Designing a minibinder against an anti-anti-sigma factor

The surface to be covered on this anti-anti-sigma factor from Cellulomonas marina is mostly helical. A patch of leucine and methionine lies at one end, a serine and a loop aspartate in the middle, and a stretch with leucine, alanine and proline at the other end.

Target sequence: MLCGMADSTPVPAAVSTAHGRVEVEPQDDGVVVRLAGDVDLLLAPHVREVVRAVEGARVQEIDVTDVTFVDSAGMALLIQVWVAGGRRRVPLRGAGDQVLELVAMMSLGELFDVWDGPRGGHATA

Starting binder, 75 residues: PSYDEVKAQIGVIIKLYKVWERPVASGISYEKLRRFLIRPIKGAIEYLEKARREKPDPRVDAALARLRRMLARLQ

Backbone model:
Amino acid sequence: MLCGMADSTPVPAAVSTAHGRVEVEPQDDGVVVRLAGDVDLLLAPHVREVVRAVEGARVQEIDVTDVTFVDSAGMALLIQVWVAGGRRRVPLRGAGDQVLELVAMMSLGELFDVWDGPRGGHATA
Amino acid sequence: PSYDEVKAQIGVIIKLYKVWERPVASGISYEKLRRFLIRPIKGAIEYLEKARREKPDPRVDAALARLRRMLARLQ
């Protein structure tokens, strides 16, 4: 029968609201979490699915490049992802001014690395 | 809706409210922070009121009382 060598790739988790989206994308060495649009309380019913998809995996990064709005519910989601991924410091890629202000105000620099290093930096495949 | 779905958000709201209540750092726009807190607090109140109607939960009652007090102070 047909060889299924590539069939080890997990199905990514993805949730959407009217104005926002969260994706958990499996990687060889953990997950990447991607956020887009409005990250707010409309995501609350979906957070458990996101947490389950991250649970026990190393969070390689959280990509917030396409986030247009974030509030306290969005910050709570970031913290819950950090917890689910083992409380290891997590890079935030593409953080805008609002995310940076919230991280500073809440003293979350120990949880999130907001350094946005050189583009095309080292890829860990 | 349930308390557990918004518990983490309520924790963030409380943390940011404490920053607004006791300003200690320069460079923060406390008027911007005030406006930023009002909508999420109103949203959390509405979510918890729905949760309470579906299932009694003393944690919901306690959270509502706290959120309403914070909202009154912010407005």

All structures and binding outcomes here are computed predictions, and none comes from an experiment. Mutations always refer to the binder, and target residues are labelled as such. The binder's first helix supplies the positions discussed from 4 to 19, and its second those from 28 to 47. Each candidate is made from the working design, the best so far.

The first candidate is E5D+S29K+F36M. E5 grazes target A44 and P45, S29 has no lasting partner, and F36 lies against target D71 and L102. Per the model, binding moves upward, and this becomes the working design. D5 forms a salt bridge with target R48, M36 meets target L102 and M105, and binder K15 hydrogen-bonds to the backbone of target M106. Charge pairing and a flexible nonpolar side chain may both help.

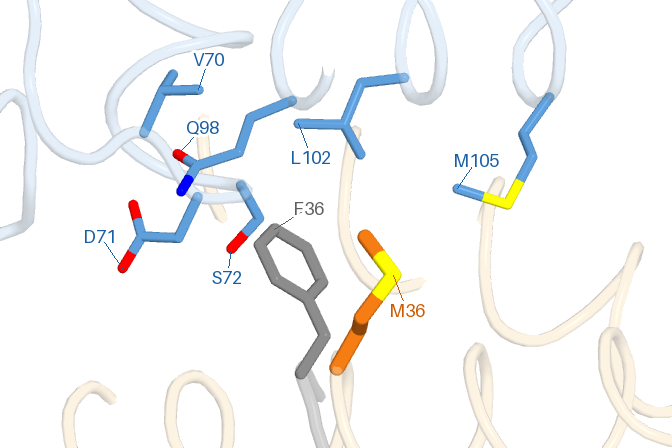
F36M near target D71, L102 and M105, with the old side chain gray, the new one orange and target residues blue. Only one of the repeated predictions is pictured each time, with dashes for its possible hydrogen bonds; the description keeps to bonds found in a majority of the models.

D5N+Q9R+M36Q alters that salt bridge and methionine, along with Q9, which hydrogen-bonds to target S72 and touches target A73. With these mutations, predicted affinity decreases sharply. No reliable placement emerges, so the loss of those interactions is only a plausible explanation.

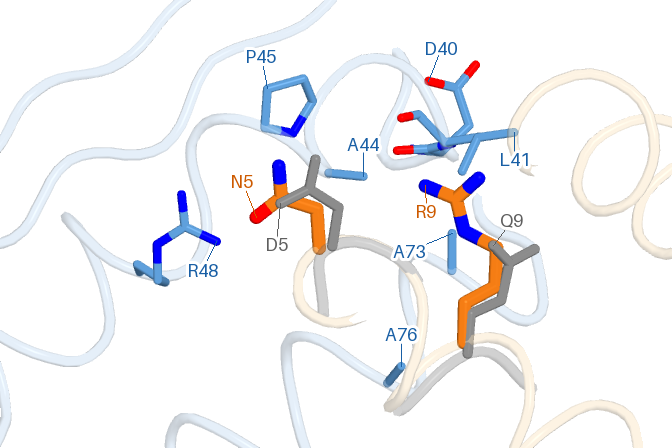
Q9R and D5N, overlaid on the earlier design's pose, near target L41, A44, R48 and A73.

Q9M+I13L+A44L changes Q9 and two peripheral residues: I13 brushes target S72, and binder A44 brushes target L41. Once these are introduced, the binder is expected to become far weaker. Its pose is uncertain, though methionine cannot reproduce the glutamine's hydrogen bonding.

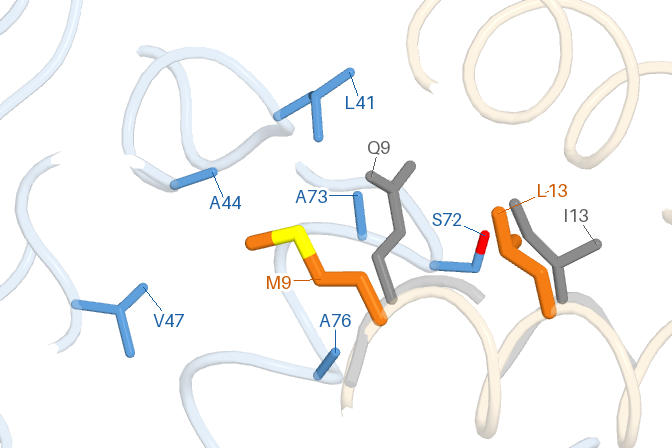
Q9M and I13L near target L41, S72, A73 and A76.

In D5T+A8M+L16F, the outgoing D5 pairs with target R48, A8 touches target Q80, and L16 touches target L102 and M106. The computed outcome is a greatly destabilized complex. F16 reaches additional residues, but T5 lacks the salt bridge and binder Q9 shifts away from target S72, losing its hydrogen bond. The first helix may be seated less well.

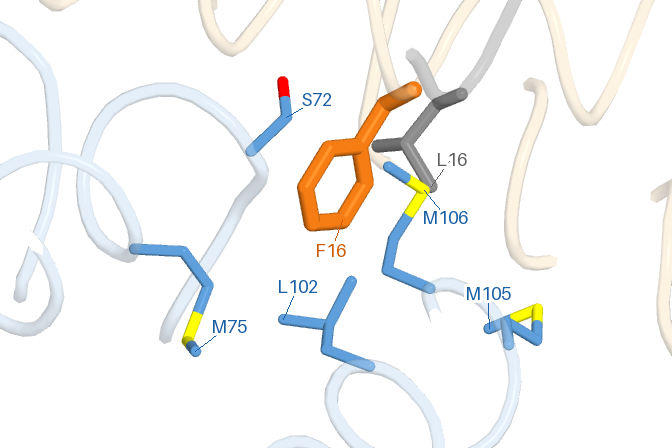
L16F among target S72, M75, L102, M105 and M106.

Q9H+K32Y+L33F replaces Q9 at target S72, K32 in a salt bridge with target E101, and L33 against target M105. Swapping these in is predicted to leave a much weaker binder. H9 still hydrogen-bonds to target S72 and F33 keeps its partner, but the salt bridge disappears and binder Y47 leaves target L41. Either loss could contribute.

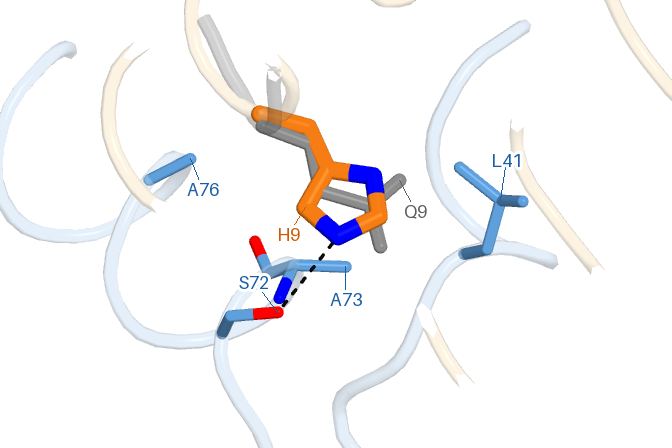
Q9H beside target L41, S72, A73 and A76.

Next comes G11A+K15V+P40D. G11 has no stable contact, K15 touches and hydrogen-bonds to target M106, and P40 rests on target D71. Modelled binding moves upward, and all three mutations join the working design. Binder D40 hydrogen-bonds to the side chain and backbone of target S72, which may outweigh repulsion from target D71. V15 retains nonpolar contact with target M106, binder Y30 gains target M105, and binder R39 gains target F69, while K32 loses its salt bridge. Replacing glycine and proline may also steady the helices, but no single mutation can be credited.

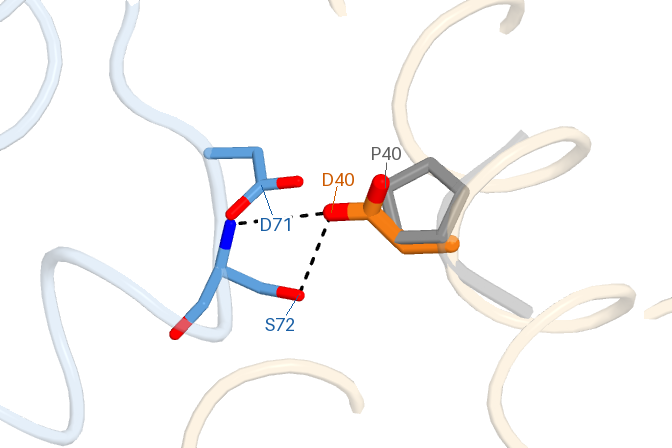
P40D beside target D71 and S72.

D5N+A8Q+V12F changes D5, now simply resting on target A44, A8 at target Q80, and V12, nestled among target S72, M75, A76 and M106. Affinity is expected to decrease steeply. N5 makes only glancing contact, Q8 keeps its partner, and F12 additionally reaches target I79. The ring may be too large for the valine's site.

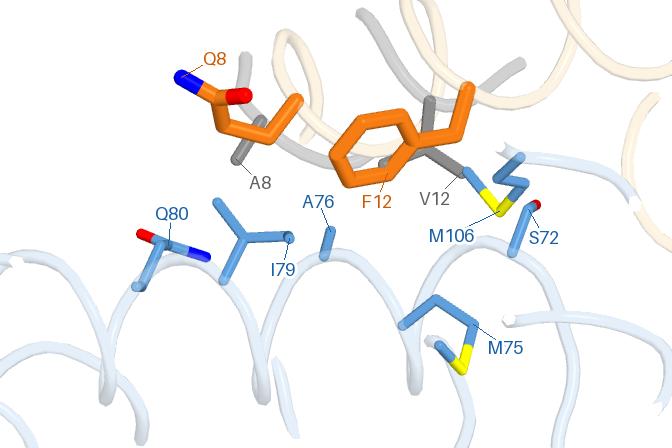
V12F and A8Q near target M75, A76, I79, Q80 and M106.

In D5Q+K32H+R39P, D5 starts on target A44, K32 is free, and R39 lies on target F69. With these introduced, the modelled binder becomes far weaker. H32 finds target M105, but Q5 and P39 lack steady partners. Proline may also distort the second helix.

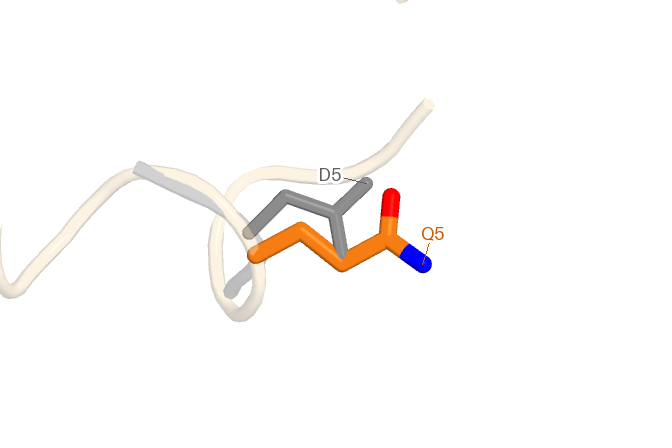
D5Q, with the old binder overlaid on the new pose and no target residue near enough to draw.

D4H+K32V+Y47F takes D4 from the fringe of target R48, replaces the free K32, and changes Y47 on target L41 and A44. The predicted outcome is an essentially unchanged complex, so the working design stays. F47 touches target L41 and P45, and binder K29 pairs with target E101. The tyrosine hydroxyl appears dispensable.

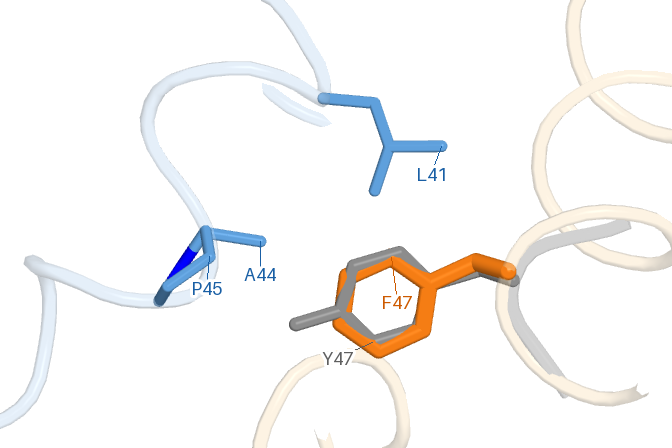
Y47F beside target L41, A44 and P45.

D5W+K29R+D40N replaces D5 at target A44, K29 along target E101 and M105, and binder D40 at target D71 and S72. The swap is predicted to leave a much weaker binder. N40 keeps the serine hydrogen bonds and adds one to target D71, which looks favorable. The cost may instead lie in bulky W5 moving to target P45, R29 leaving target E101, or binder R39 leaving target F69.

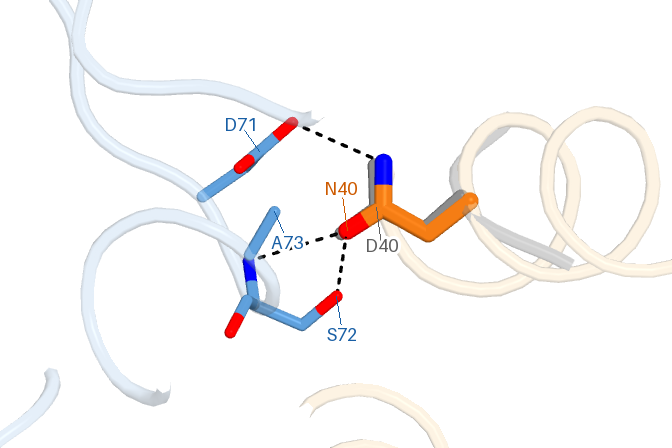
D40N beside target D71, S72 and A73.

D4Q+D5F+V6Y changes D5 at target A44 and its neighbors, D4 skimming target R48 and V6 skimming target L41 and A44. Per the model, binding moves downward. F5 spreads across target A44, V47, A73, A76 and L77, and Y6 meets target L41 as binder Y47 loses it. The new rings may compete with existing packing.

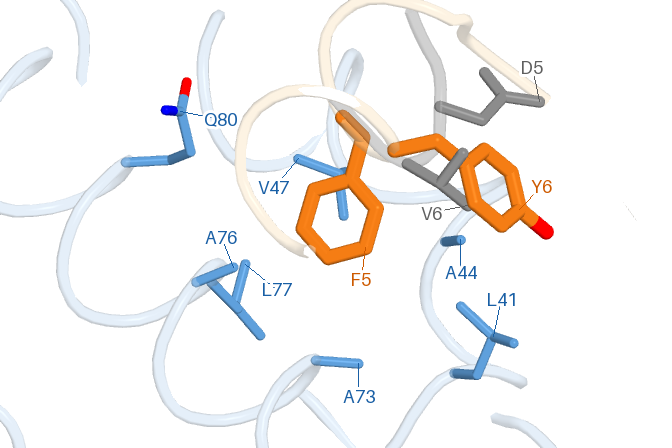
D5F and V6Y near target L41, A44, V47, A76 and L77.

Q9Y+V12T+K29E alters Q9 and V12, both around target S72, and K29 on target E101 and M105. Predicted affinity decreases. Y9 lacks the hydrogen bond, T12 loses target M75 and A76, and E29 scarcely reaches target E101. Added polarity at a nonpolar site and repulsion between glutamates are both plausible costs.

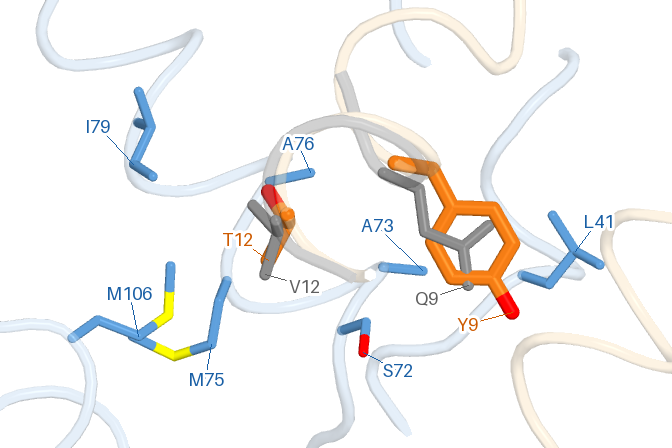
V12T and Q9Y near target L41, S72, M75, A76 and M106.

D5N+K32F+Y47L replaces D5 at target A44, the unpartnered K32, and Y47 on target L41 and A44. Once these are in place, the computed binder becomes weaker. N5 and F32 make only faint contacts, and L47 retains just target L41. Poorer coverage of target A44 may be responsible.

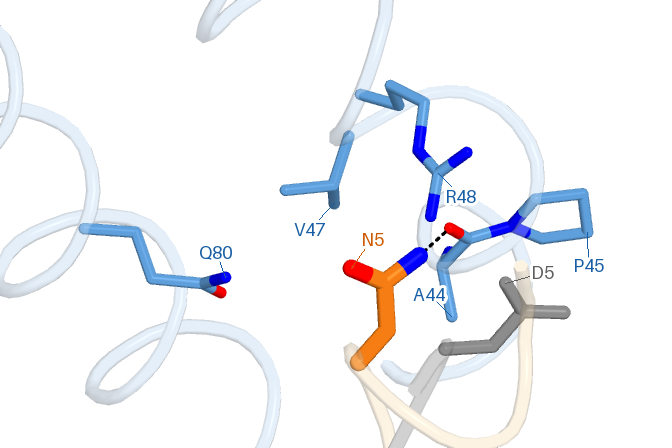
D5N near target A44, P45 and R48.

In V6I+K32L+R39E, V6 initially grazes target L41 and A44, K32 is free, and R39 touches target F69. The modelled complex is about as stable as before, and the mutations are not kept. I6 stays peripheral and E39 has no partner, but binder K29 forms a salt bridge with target E101, perhaps compensating.

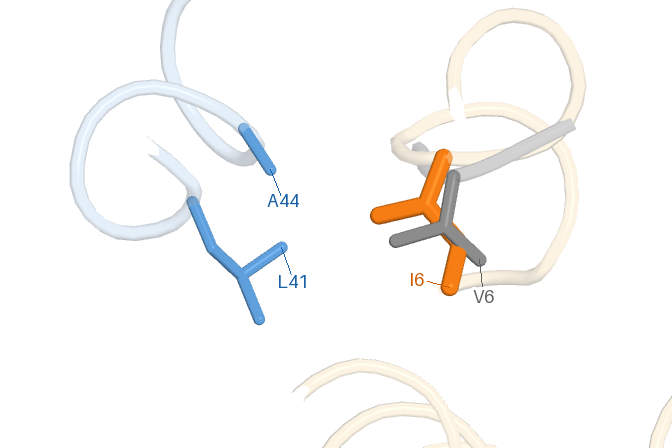
V6I beside target L41 and A44.

L16I+K29I+G43W changes L16 on target L102 and M106, K29 on target E101 and M105, and G43 at the edge of target L41. Swapping these in is expected to weaken binding. W43 gains target D40 and L41, but I16 loses target L102, and binder I29 and Y30 largely withdraw from target M105. The nonpolar patch seems less well covered.

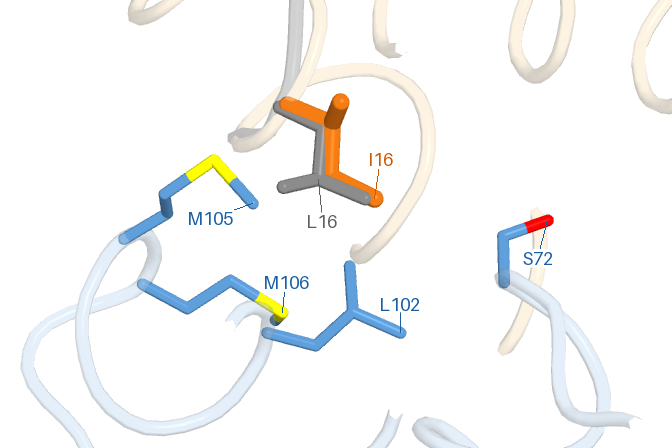
L16I near target S72, L102, M105 and M106.

D5E+V15K+D40P lengthens D5 at target A44 and restores the starting residues in place of V15, on target M106, and binder D40, at target D71 and S72. Computed binding moves downward. E5 makes slight contact, K15 stays on target M106, and P40 lacks the hydrogen bonds to target S72, a likely cost.

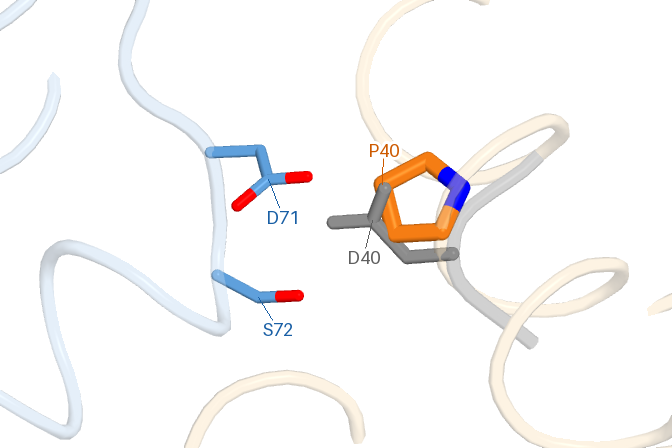
D40P beside target D71 and S72.

D5E+K29R+K32N changes D5 at target A44, K29 at target E101 and M105, and the free K32. Predicted affinity stays roughly put, and the working design is retained. E5 grazes target A44 and P45, and R29 keeps target M105. This tolerance suggests that D5E and K29R are not the main causes of the earlier declines.

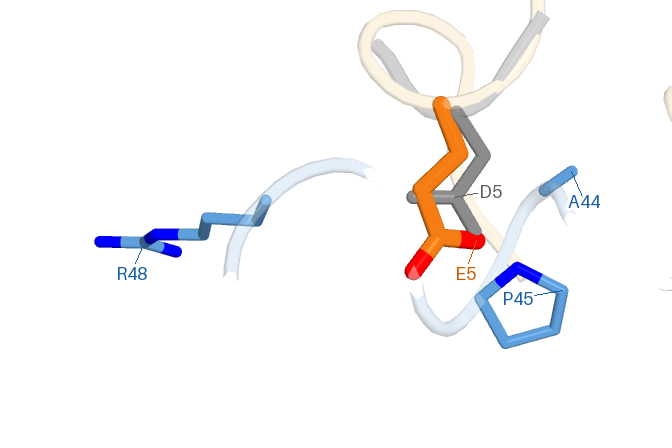
D5E near target A44, P45 and R48.

A8T+Q9N+L16F replaces A8 at target Q80, Q9 at target S72 and A73, and L16 at target L102 and M106. The modelled binder becomes neither appreciably tighter nor weaker and is not adopted. T8 adds target A76, N9 preserves the hydrogen bond, and F16 reaches further across the patch. Phenylalanine can apparently fit here, which points toward D5T or A8M in its earlier combination.

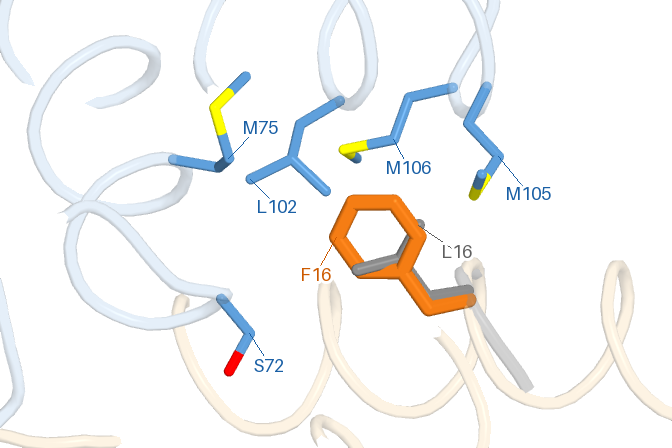
L16F surrounded by target S72, M75, L102, M105 and M106.

The best design overall carries E5D+G11A+K15V+S29K+F36M+P40D and is predicted to bind far better than the start.

Final sequence: PSYDDVKAQIAVIIVLYKVWERPVASGIKYEKLRRMLIRDIKGAIEYLEKARREKPDPRVDAALARLRRMLARLQ

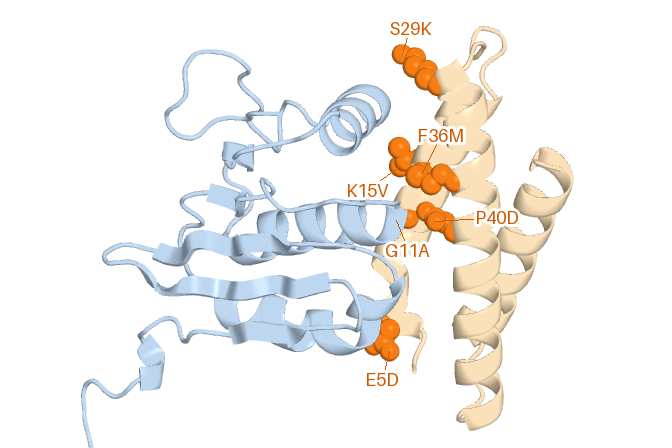
The final complex, with the target pale blue, the binder pale orange and side chains that differ from the start as orange spheres.

The predictions favor a binder that offers hydrogen bonds to target S72, through an amide at position 9 and aspartate at 40, and surrounds them with fitted nonpolar contacts. Binder V12 covers target M75, A76 and M106, while binder V15, L16, V19, Y30, L33 and M36 share the patch of target L102, M105 and M106. Toward the edges, the favored binder residues are acidic at 5, small at 8, basic at 29 and aromatic at 47, with position 32 accepting several kinds.

Because the mutations come in groups, these preferences remain inferences. The predictions disfavor combinations with large rings at 5, 9 or 12, threonine at 12, long side chains at 8, or proline at 39 or 40, even when a larger side chain touches more of the target.